Side-chain swaps in an antibody Fv modelled against a Fodinicurvata GAF domain-containing protein

The target was a GAF domain-containing protein from Fodinicurvata, possibly a single domain of it, with the sequence MSDLLNELALATAHPGQPGALFETADRVLQGRFGHQLFTLLAYHPESGEVERLYSSRPEDFPLQGRKLMGPTEWGARVLHSGEAYLGRTVADIRWAFPDHELIASLGLGCILNRPLVWNGEVLGVLSLLQEGEGRYSEADLEAAAPYTALLLPAYLQLRHDAQS

The starting Fv, with its heavy chain (HC) and light chain (LC) each numbered sequentially, was VH: EVQLVQSGGGLVQPGRSLRLSCTASGFTFKSYKMSWVRQAPGKGLEWVGFIRLKKGKYTTEYAASVKGRFTISRDDSKSIAYLQMNSLKTEDTAVYYCTRLFWSLDYWGQGTLVTVSS VL: DVVMTQSPLSLPVTPGEPASISCRSSQSLLKNEGQNVLDWYLQKPGQSPQLLIYLASNRFSGVPDRFSGSGSGTDFTLKISRVEAEDVGVYYCMQSLELGRTTFGPGTKVDIK

Structure prediction before any mutation:
Amino acid sequence: MSDLLNELALATAHPGQPGALFETADRVLQGRFGHQLFTLLAYHPESGEVERLYSSRPEDFPLQGRKLMGPTEWGARVLHSGEAYLGRTVADIRWAFPDHELIASLGLGCILNRPLVWNGEVLGVLSLLQEGEGRYSEADLEAAAPYTALLLPAYLQLRHDAQS
Amino acid sequence: EVQLVQSGGGLVQPGRSLRLSCTASGFTFKSYKMSWVRQAPGKGLEWVGFIRLKKGKYTTEYAASVKGRFTISRDDSKSIAYLQMNSLKTEDTAVYYCTRLFWSLDYWGQGTLVTVSS
Amino acid sequence: DVVMTQSPLSLPVTPGEPASISCRSSQSLLKNEGQNVLDWYLQKPGQSPQLLIYLASNRFSGVPDRFSGSGSGTDFTLKISRVEAEDVGVYYCMQSLELGRTTFGPGTKVDIK
């Protein structure tokens, strides 16, 4: 854990940001937790929009423009309350995501969501998905939290750049 | 459990003022926009206005029928939204609902009747 | 402002039968990524309105699957596959193309024959 976490921390110094950091996170999170899909989502609370910043499987989950979130229970929990979510089963994923059919068609049956929180504000969400059900635990959910902290500089820079 | 509990209302004469309150619980109030909707007796729903978050500098928007007379405000520390209604007219007689604005109006208060009559 | 119309304005129904309500807007409600900013609300007798459908076709949490929304652009439909007695009330469509200019349809009263 500390070796992979240190690797991600040191990647903040690499040129080519935020891409270099996000690609390192993909590799490091694969090593620590395993995943068949890793995504990073930005949340824009004033417009109620979400935006995918990174996908480990862009053919299936491409980067796209901003999309309205709508009033989902997952959005209220994760985006507005800053609570992590562990979806252990296909039914949990269906509860969380109205558009769950693509996820299921790829054999993905569990999900881990860690909100990226800065100064009490949710800036986005780190998501890991795995083949089959029950591949992530509450301990995995807790252990993923420090990895989100190392992504905050990229999120804050992107927000700053969009404001100027 | 999301709850919006309204208070205030009643009978007032035209030209007078009234303040409605909406107390929120069961969610992080300060992270949601809040809106007001009214319904005149026997009529349909009419949007009144909304208030943005602290990050949006608490700016407000109003329907043309109430702009300049009504003011929406909020107290995030107490989880209360307010509707201040000044220069009331008989056509303002309605049940007033506070709503949580999560792009849609996803949760509604119980409504409070305001009657403007001489 | 965007004018919303509904038809019919009154809809007598028999429990167990399907029902359909139309909503039309004076301009397109299509927005980002093909999303239509159209909601459906139900106000049961003596109650506050409740959200049923958002973004034209998504059921809000807790809404039974007998309710479905469809349509795009200027023409939208709410369907109830098998009406139940608890579905009585007034159904409103609402557009929020621009949050500061939200407008409701006139409502459709659904009642048991």

All structures and changes in binding described here were predicted by computation, and none was measured.

Of the starting design and its HC F102D mutant, the better predicted binder was the mutant. HC Phe102, in CDR-H3, had rested against the target's Pro71, Gly75, Ala76 and His80, whereas aspartate kept only Pro71. In CDR-H1, however, HC Thr28 gained a hydrogen bond to target Ser81, and HC Ser31 settled against His80. Removing the bulky ring may have let that loop sit closer to the target helix. The mutant became the incumbent.

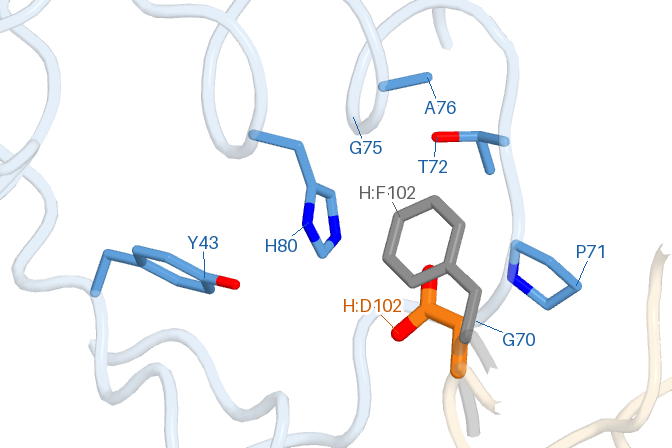
HC F102D is shown near target Pro71, Gly75, Ala76 and His80, with the old side chain gray, the new one orange and the target's residues blue. These views use one predicted model apiece and draw its polar contacts as dashes; the text goes by what most predictions agree on, which may be fewer bonds.

When the binder took on HC D102N and HC S104L, its predicted engagement was impaired. Asparagine only grazed the target's Gly70, Pro71 and His80, while leucine met Pro71 just as serine had. The loss of charge or the added bulk could have unsettled CDR-H3, but the two were not separated. Both swaps were discarded.

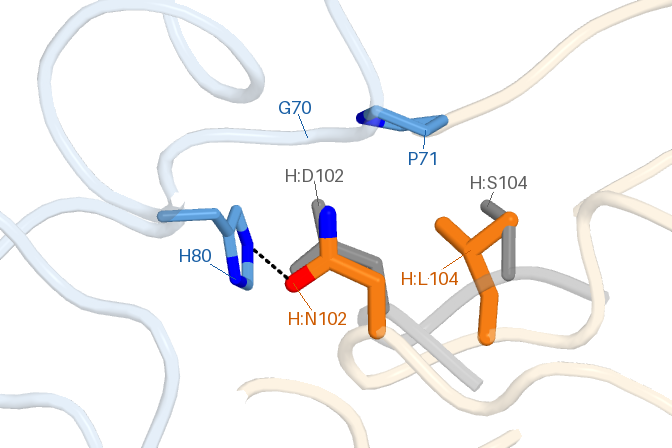
HC D102N and HC S104L are shown with target Gly70, Pro71 and His80.

The HC T28P mutant looked, in the model, like an even trade. Proline lacks a hydroxyl, and it replaced threonine's hydrogen bond to target Ser81 with close contact against His80 and Ser81. HC Lys33 and LC Glu33 also lost contact with target Glu46 and Gly65, respectively. The hydrogen bond thus appeared dispensable, and the incumbent stayed.

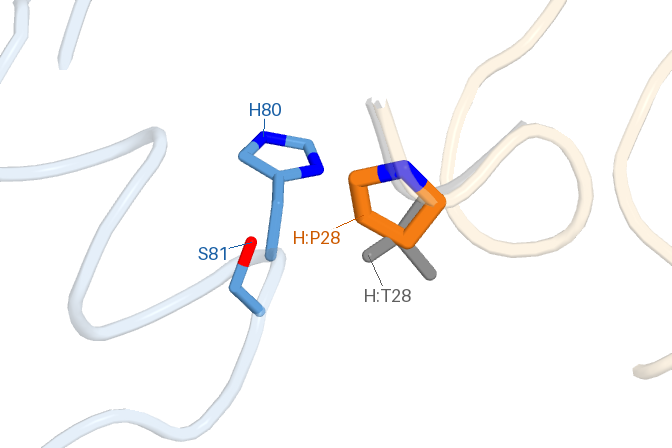
HC T28P is shown beside target His80 and Ser81.

For HC K55R, the computed result was that binding held. In CDR-H2, lysine had formed a salt bridge with target Glu121 while lying near the similarly charged Arg159. Arginine gave up the bridge and lay against Pro45 and Arg159, and the neighbouring HC Lys33 drew away from target Glu46. The new surface contact may have offset these losses. The swap was not adopted.

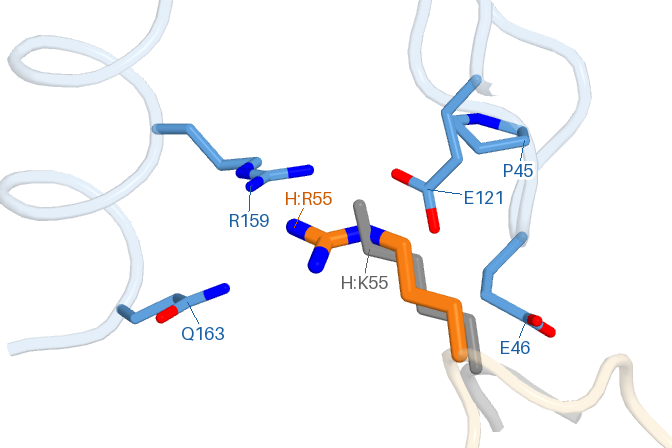
HC K55R is shown among target Pro45, Glu46, Glu121 and Arg159.

The predicted consequence of HC Y32D with LC S61D was greatly weakened binding. HC Tyr32 had leaned on target His80. Aspartate hydrogen-bonded to that histidine instead, but the adjacent HC Ser31 lost its own hydrogen bonds to it. In CDR-L2, LC Ser61 had hydrogen-bonded to target Glu73, whereas aspartate found no lasting partner, plausibly because the two carboxylates repelled each other. Either swap could have caused the decline, and neither was kept.

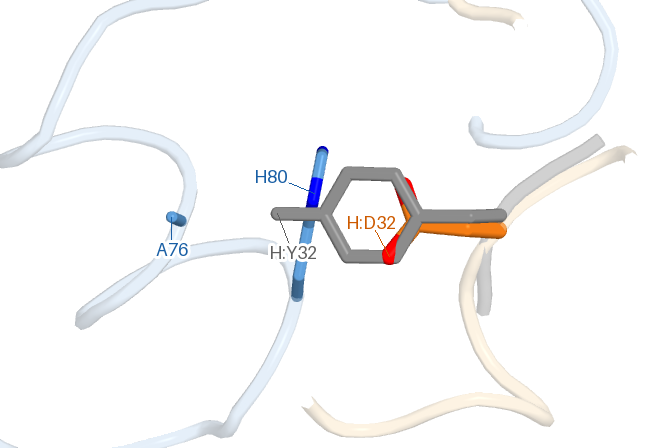
HC Y32D is shown with target Ala76 and His80.

With HC G56K and LC N32D, predicted binding remained about level with the incumbent's. The backbone of HC Gly56 had hydrogen-bonded to target Glu46, and lysine lay against that residue without forming a salt bridge. In CDR-L1, asparagine's hydrogen bond to target Glu49 disappeared, as might be expected of an acid facing another acid. Unless the swaps offset each other, neither bond mattered much. The incumbent was retained.

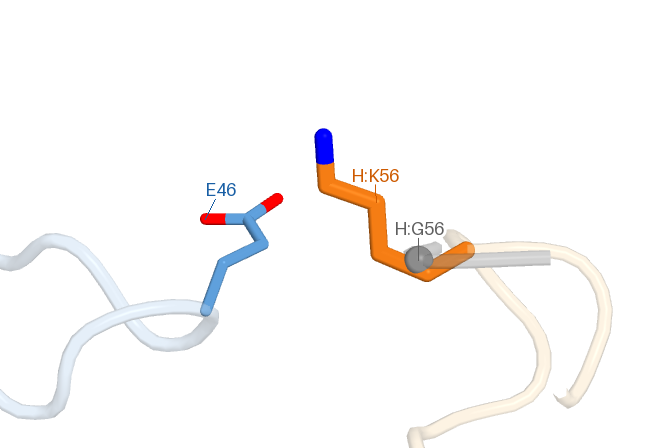
HC G56K is shown next to target Glu46.

Of the incumbent and the HC R52M mutant, neither was predicted to bind better. Arginine, in CDR-H2, had only brushed target Glu46. Methionine made fuller contact with it, as did HC Lys54, but HC Lys55 left both its bridge to Glu121 and its position near Arg159. A positive charge at HC position 52 therefore seemed unnecessary, although the swap brought no gain and was set aside.

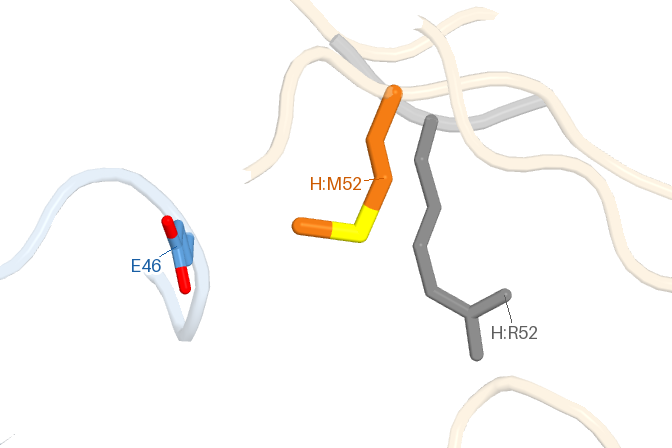
HC R52M is shown next to target Glu46.

Once the binder took on HC K33H and HC K55R, its modelled engagement was enhanced. Histidine, in CDR-H1, stayed against target Glu46 but hydrogen-bonded to the backbone of Pro45, where lysine had bonded to that of Glu46. HC Arg55 now preserved the salt bridge with Glu121 while spreading across Pro45, Glu46 and Arg159, although HC Gly56 lost its bond to Glu46. Since K55R alone had been neutral, the gain presumably came from histidine or from the pairing, perhaps because a shorter, largely uncharged neighbour suited the arginine. This double mutant became the incumbent.

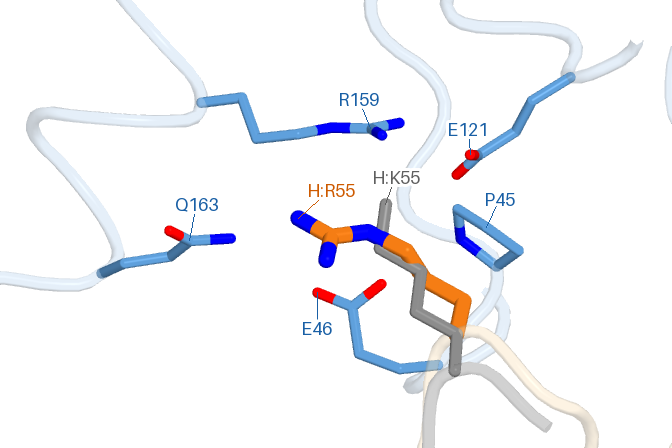
HC K55R is shown in the double mutant with target Pro45, Glu46, Glu121 and Arg159.

The HC R52N mutant appeared, by prediction, to be neither an advance nor a setback. Asparagine turned a marginal contact with target Glu46 into a hydrogen bond to its backbone. HC His33 moved its own bond from Pro45 to Glu46, and HC Trp103 gained one to the backbone of target Gly48. Added hydrogen bonds need not help, since they often only replace bonds to water. The incumbent stood.

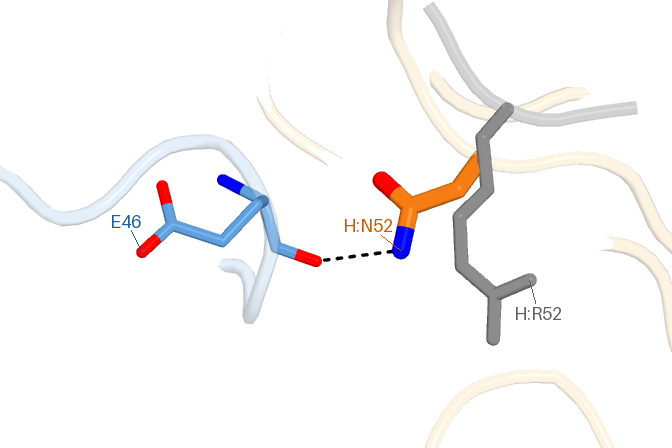
HC R52N is shown next to target Glu46.

For HC D106R with LC Y54I, the computed result was that binding worsened sharply. HC Asp106, in CDR-H3, had contacted target Pro71, whereas arginine scarcely reached Glu73. The framework residue LC Tyr54 had covered Gly70 and Pro71, and isoleucine shifted to Pro71 and Thr72. HC Asp102 also slipped off Pro71, and HC Thr28 lost its bond to Ser81. Disruption around the target's proline probably outweighed a new salt bridge from HC Arg55 to Glu46, though neither swap could be singled out. Both were dropped.

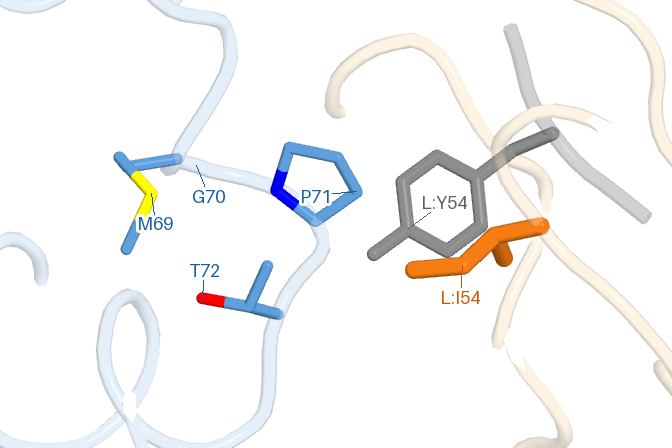
LC Y54I is shown with target Met69, Gly70, Pro71 and Thr72.

The predicted consequence of HC L53D with LC Y54W was weakened binding. HC Leu53, in CDR-H2, had offered a nonpolar surface to target Pro45, and aspartate made no persistent contact. Tryptophan extended tyrosine's footprint to target Met69, Thr72 and Pro98, while HC Arg55 withdrew from Glu46 and Arg159 and bonded to the backbone of Val122. The larger ring either failed to compensate for the lost leucine or was itself a poor fit. The incumbent remained.

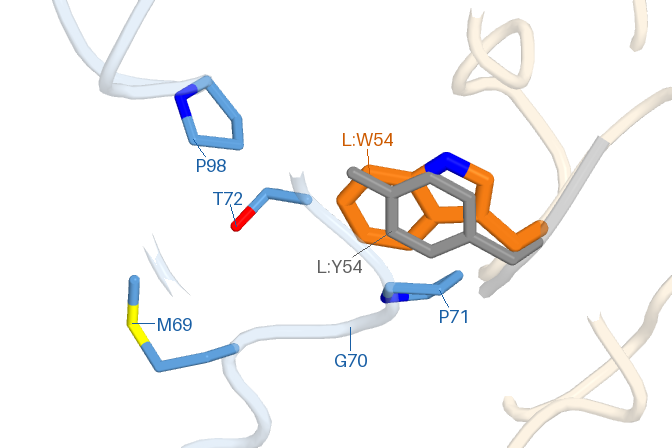
LC Y54W is shown with target Met69, Gly70, Pro71, Thr72 and Pro98.

With HC R55Y and LC Y54N, predicted binding deteriorated relative to the incumbent. Tyrosine at HC position 55 touched target Pro45 and Glu121 but could not form a salt bridge. Asparagine at LC position 54 kept Pro71 and lost Gly70, and HC Asp102 gave up a hydrogen bond it had acquired to His80. The pair was rejected. Every mutant lacking LC Tyr54 had fared worse, which suggested a role for that ring, although each carried a second swap.

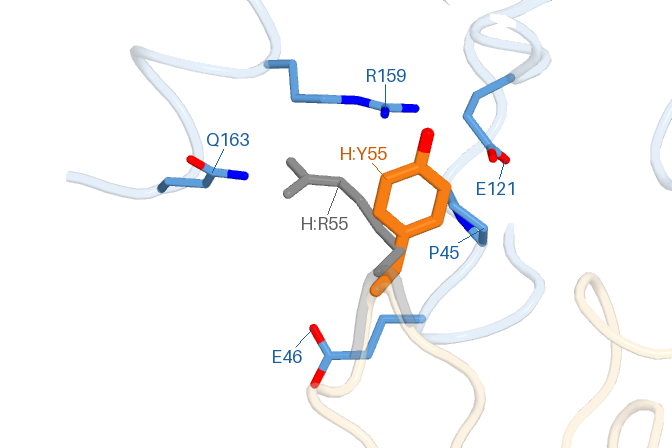
HC R55Y is shown among target Pro45, Glu46, Glu121 and Arg159.

Between the incumbent and the HC L53V mutant, the prediction favored neither. The shorter valine only skimmed target Pro45, and HC Trp103 gained a hydrogen bond to the backbone of Gly48. Full contact with the proline thus seemed inessential. Any harm from the earlier aspartate here was more likely due to its charge, near target Glu46, than to its size. Leucine was kept.

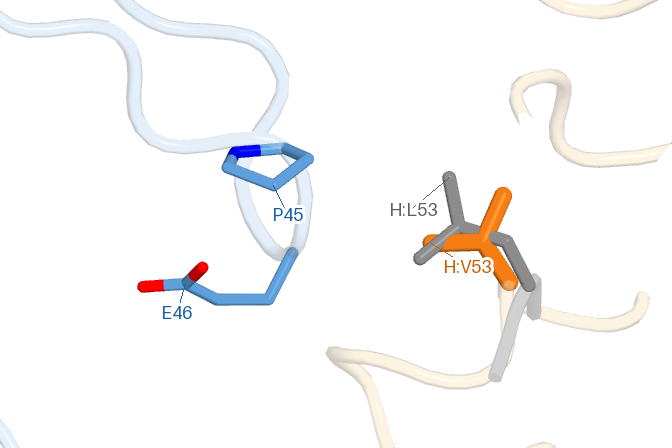
HC L53V is shown beside target Pro45 and Glu46.

When the binder took on LC Q35D, its expected engagement was preserved. Glutamine, in CDR-L1, had lain against target Lys67 and Leu68 and hydrogen-bonded to the latter's backbone. Aspartate kept the Leu68 interactions and formed a salt bridge with Lys67, but LC Glu33 lost its contact with that lysine and its bond to the backbone of Gly65. One acidic partner for Lys67 may simply have displaced another. The swap was not carried forward.

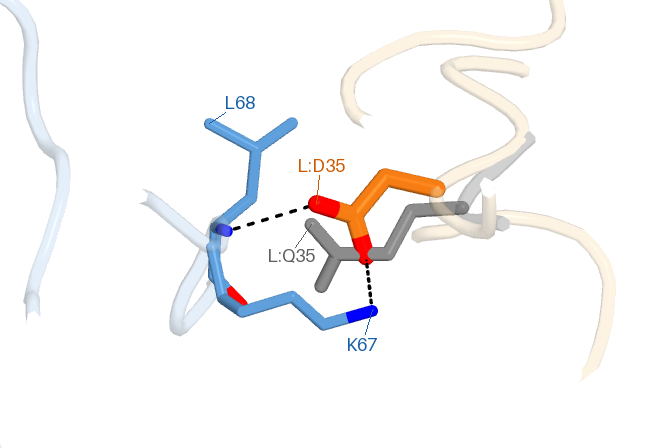
LC Q35D is shown with target Lys67 and Leu68.

The best design overall combined HC F102D, K33H and K55R with an unchanged LC. It was predicted to bind far better than the starting Fv, and its interface was modelled with confidence. Its sequence was VH: EVQLVQSGGGLVQPGRSLRLSCTASGFTFKSYHMSWVRQAPGKGLEWVGFIRLKRGKYTTEYAASVKGRFTISRDDSKSIAYLQMNSLKTEDTAVYYCTRLDWSLDYWGQGTLVTVSS VL: DVVMTQSPLSLPVTPGEPASISCRSSQSLLKNEGQNVLDWYLQKPGQSPQLLIYLASNRFSGVPDRFSGSGSGTDFTLKISRVEAEDVGVYYCMQSLELGRTTFGPGTKVDIK

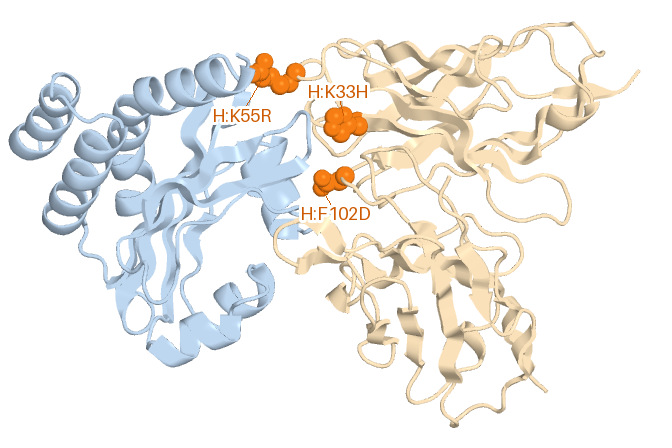
The whole final complex is shown with the target pale blue, the binder pale orange and the side chains that differ from the start as orange spheres.

The predictions favored a binder that held three parts of this target. The loop around Pro71 was enclosed by HC Asp102, Ser104 and Asp106 and by the rings of LC Tyr54 and Phe60, with LC Ser61 bonding to nearby Glu73. Here a small acidic residue was preferred to phenylalanine at HC position 102. The helix bearing His80 was met by hydrogen bonds from HC Ser31 and Asp102 and by the ring of HC Tyr32. At Pro45, Glu46 and Glu121, the favored arrangement was HC His33 together with Arg55. HC Trp103 and LC Leu55, never varied, contacted target Leu68 alongside LC Gln35, while HC positions 28, 52 and 53 and LC position 35 accepted the single swaps tried without benefit.

The predictions argued against replacing LC Tyr54, placing acids at LC position 61 or HC positions 32 and 53, reversing the charge of HC Asp106, removing that of HC Asp102 or Arg55, and enlarging HC Ser104. Each of these cautions rested on paired swaps and so remained provisional. An extra hydrogen bond or salt bridge was not in itself enough to improve predicted binding.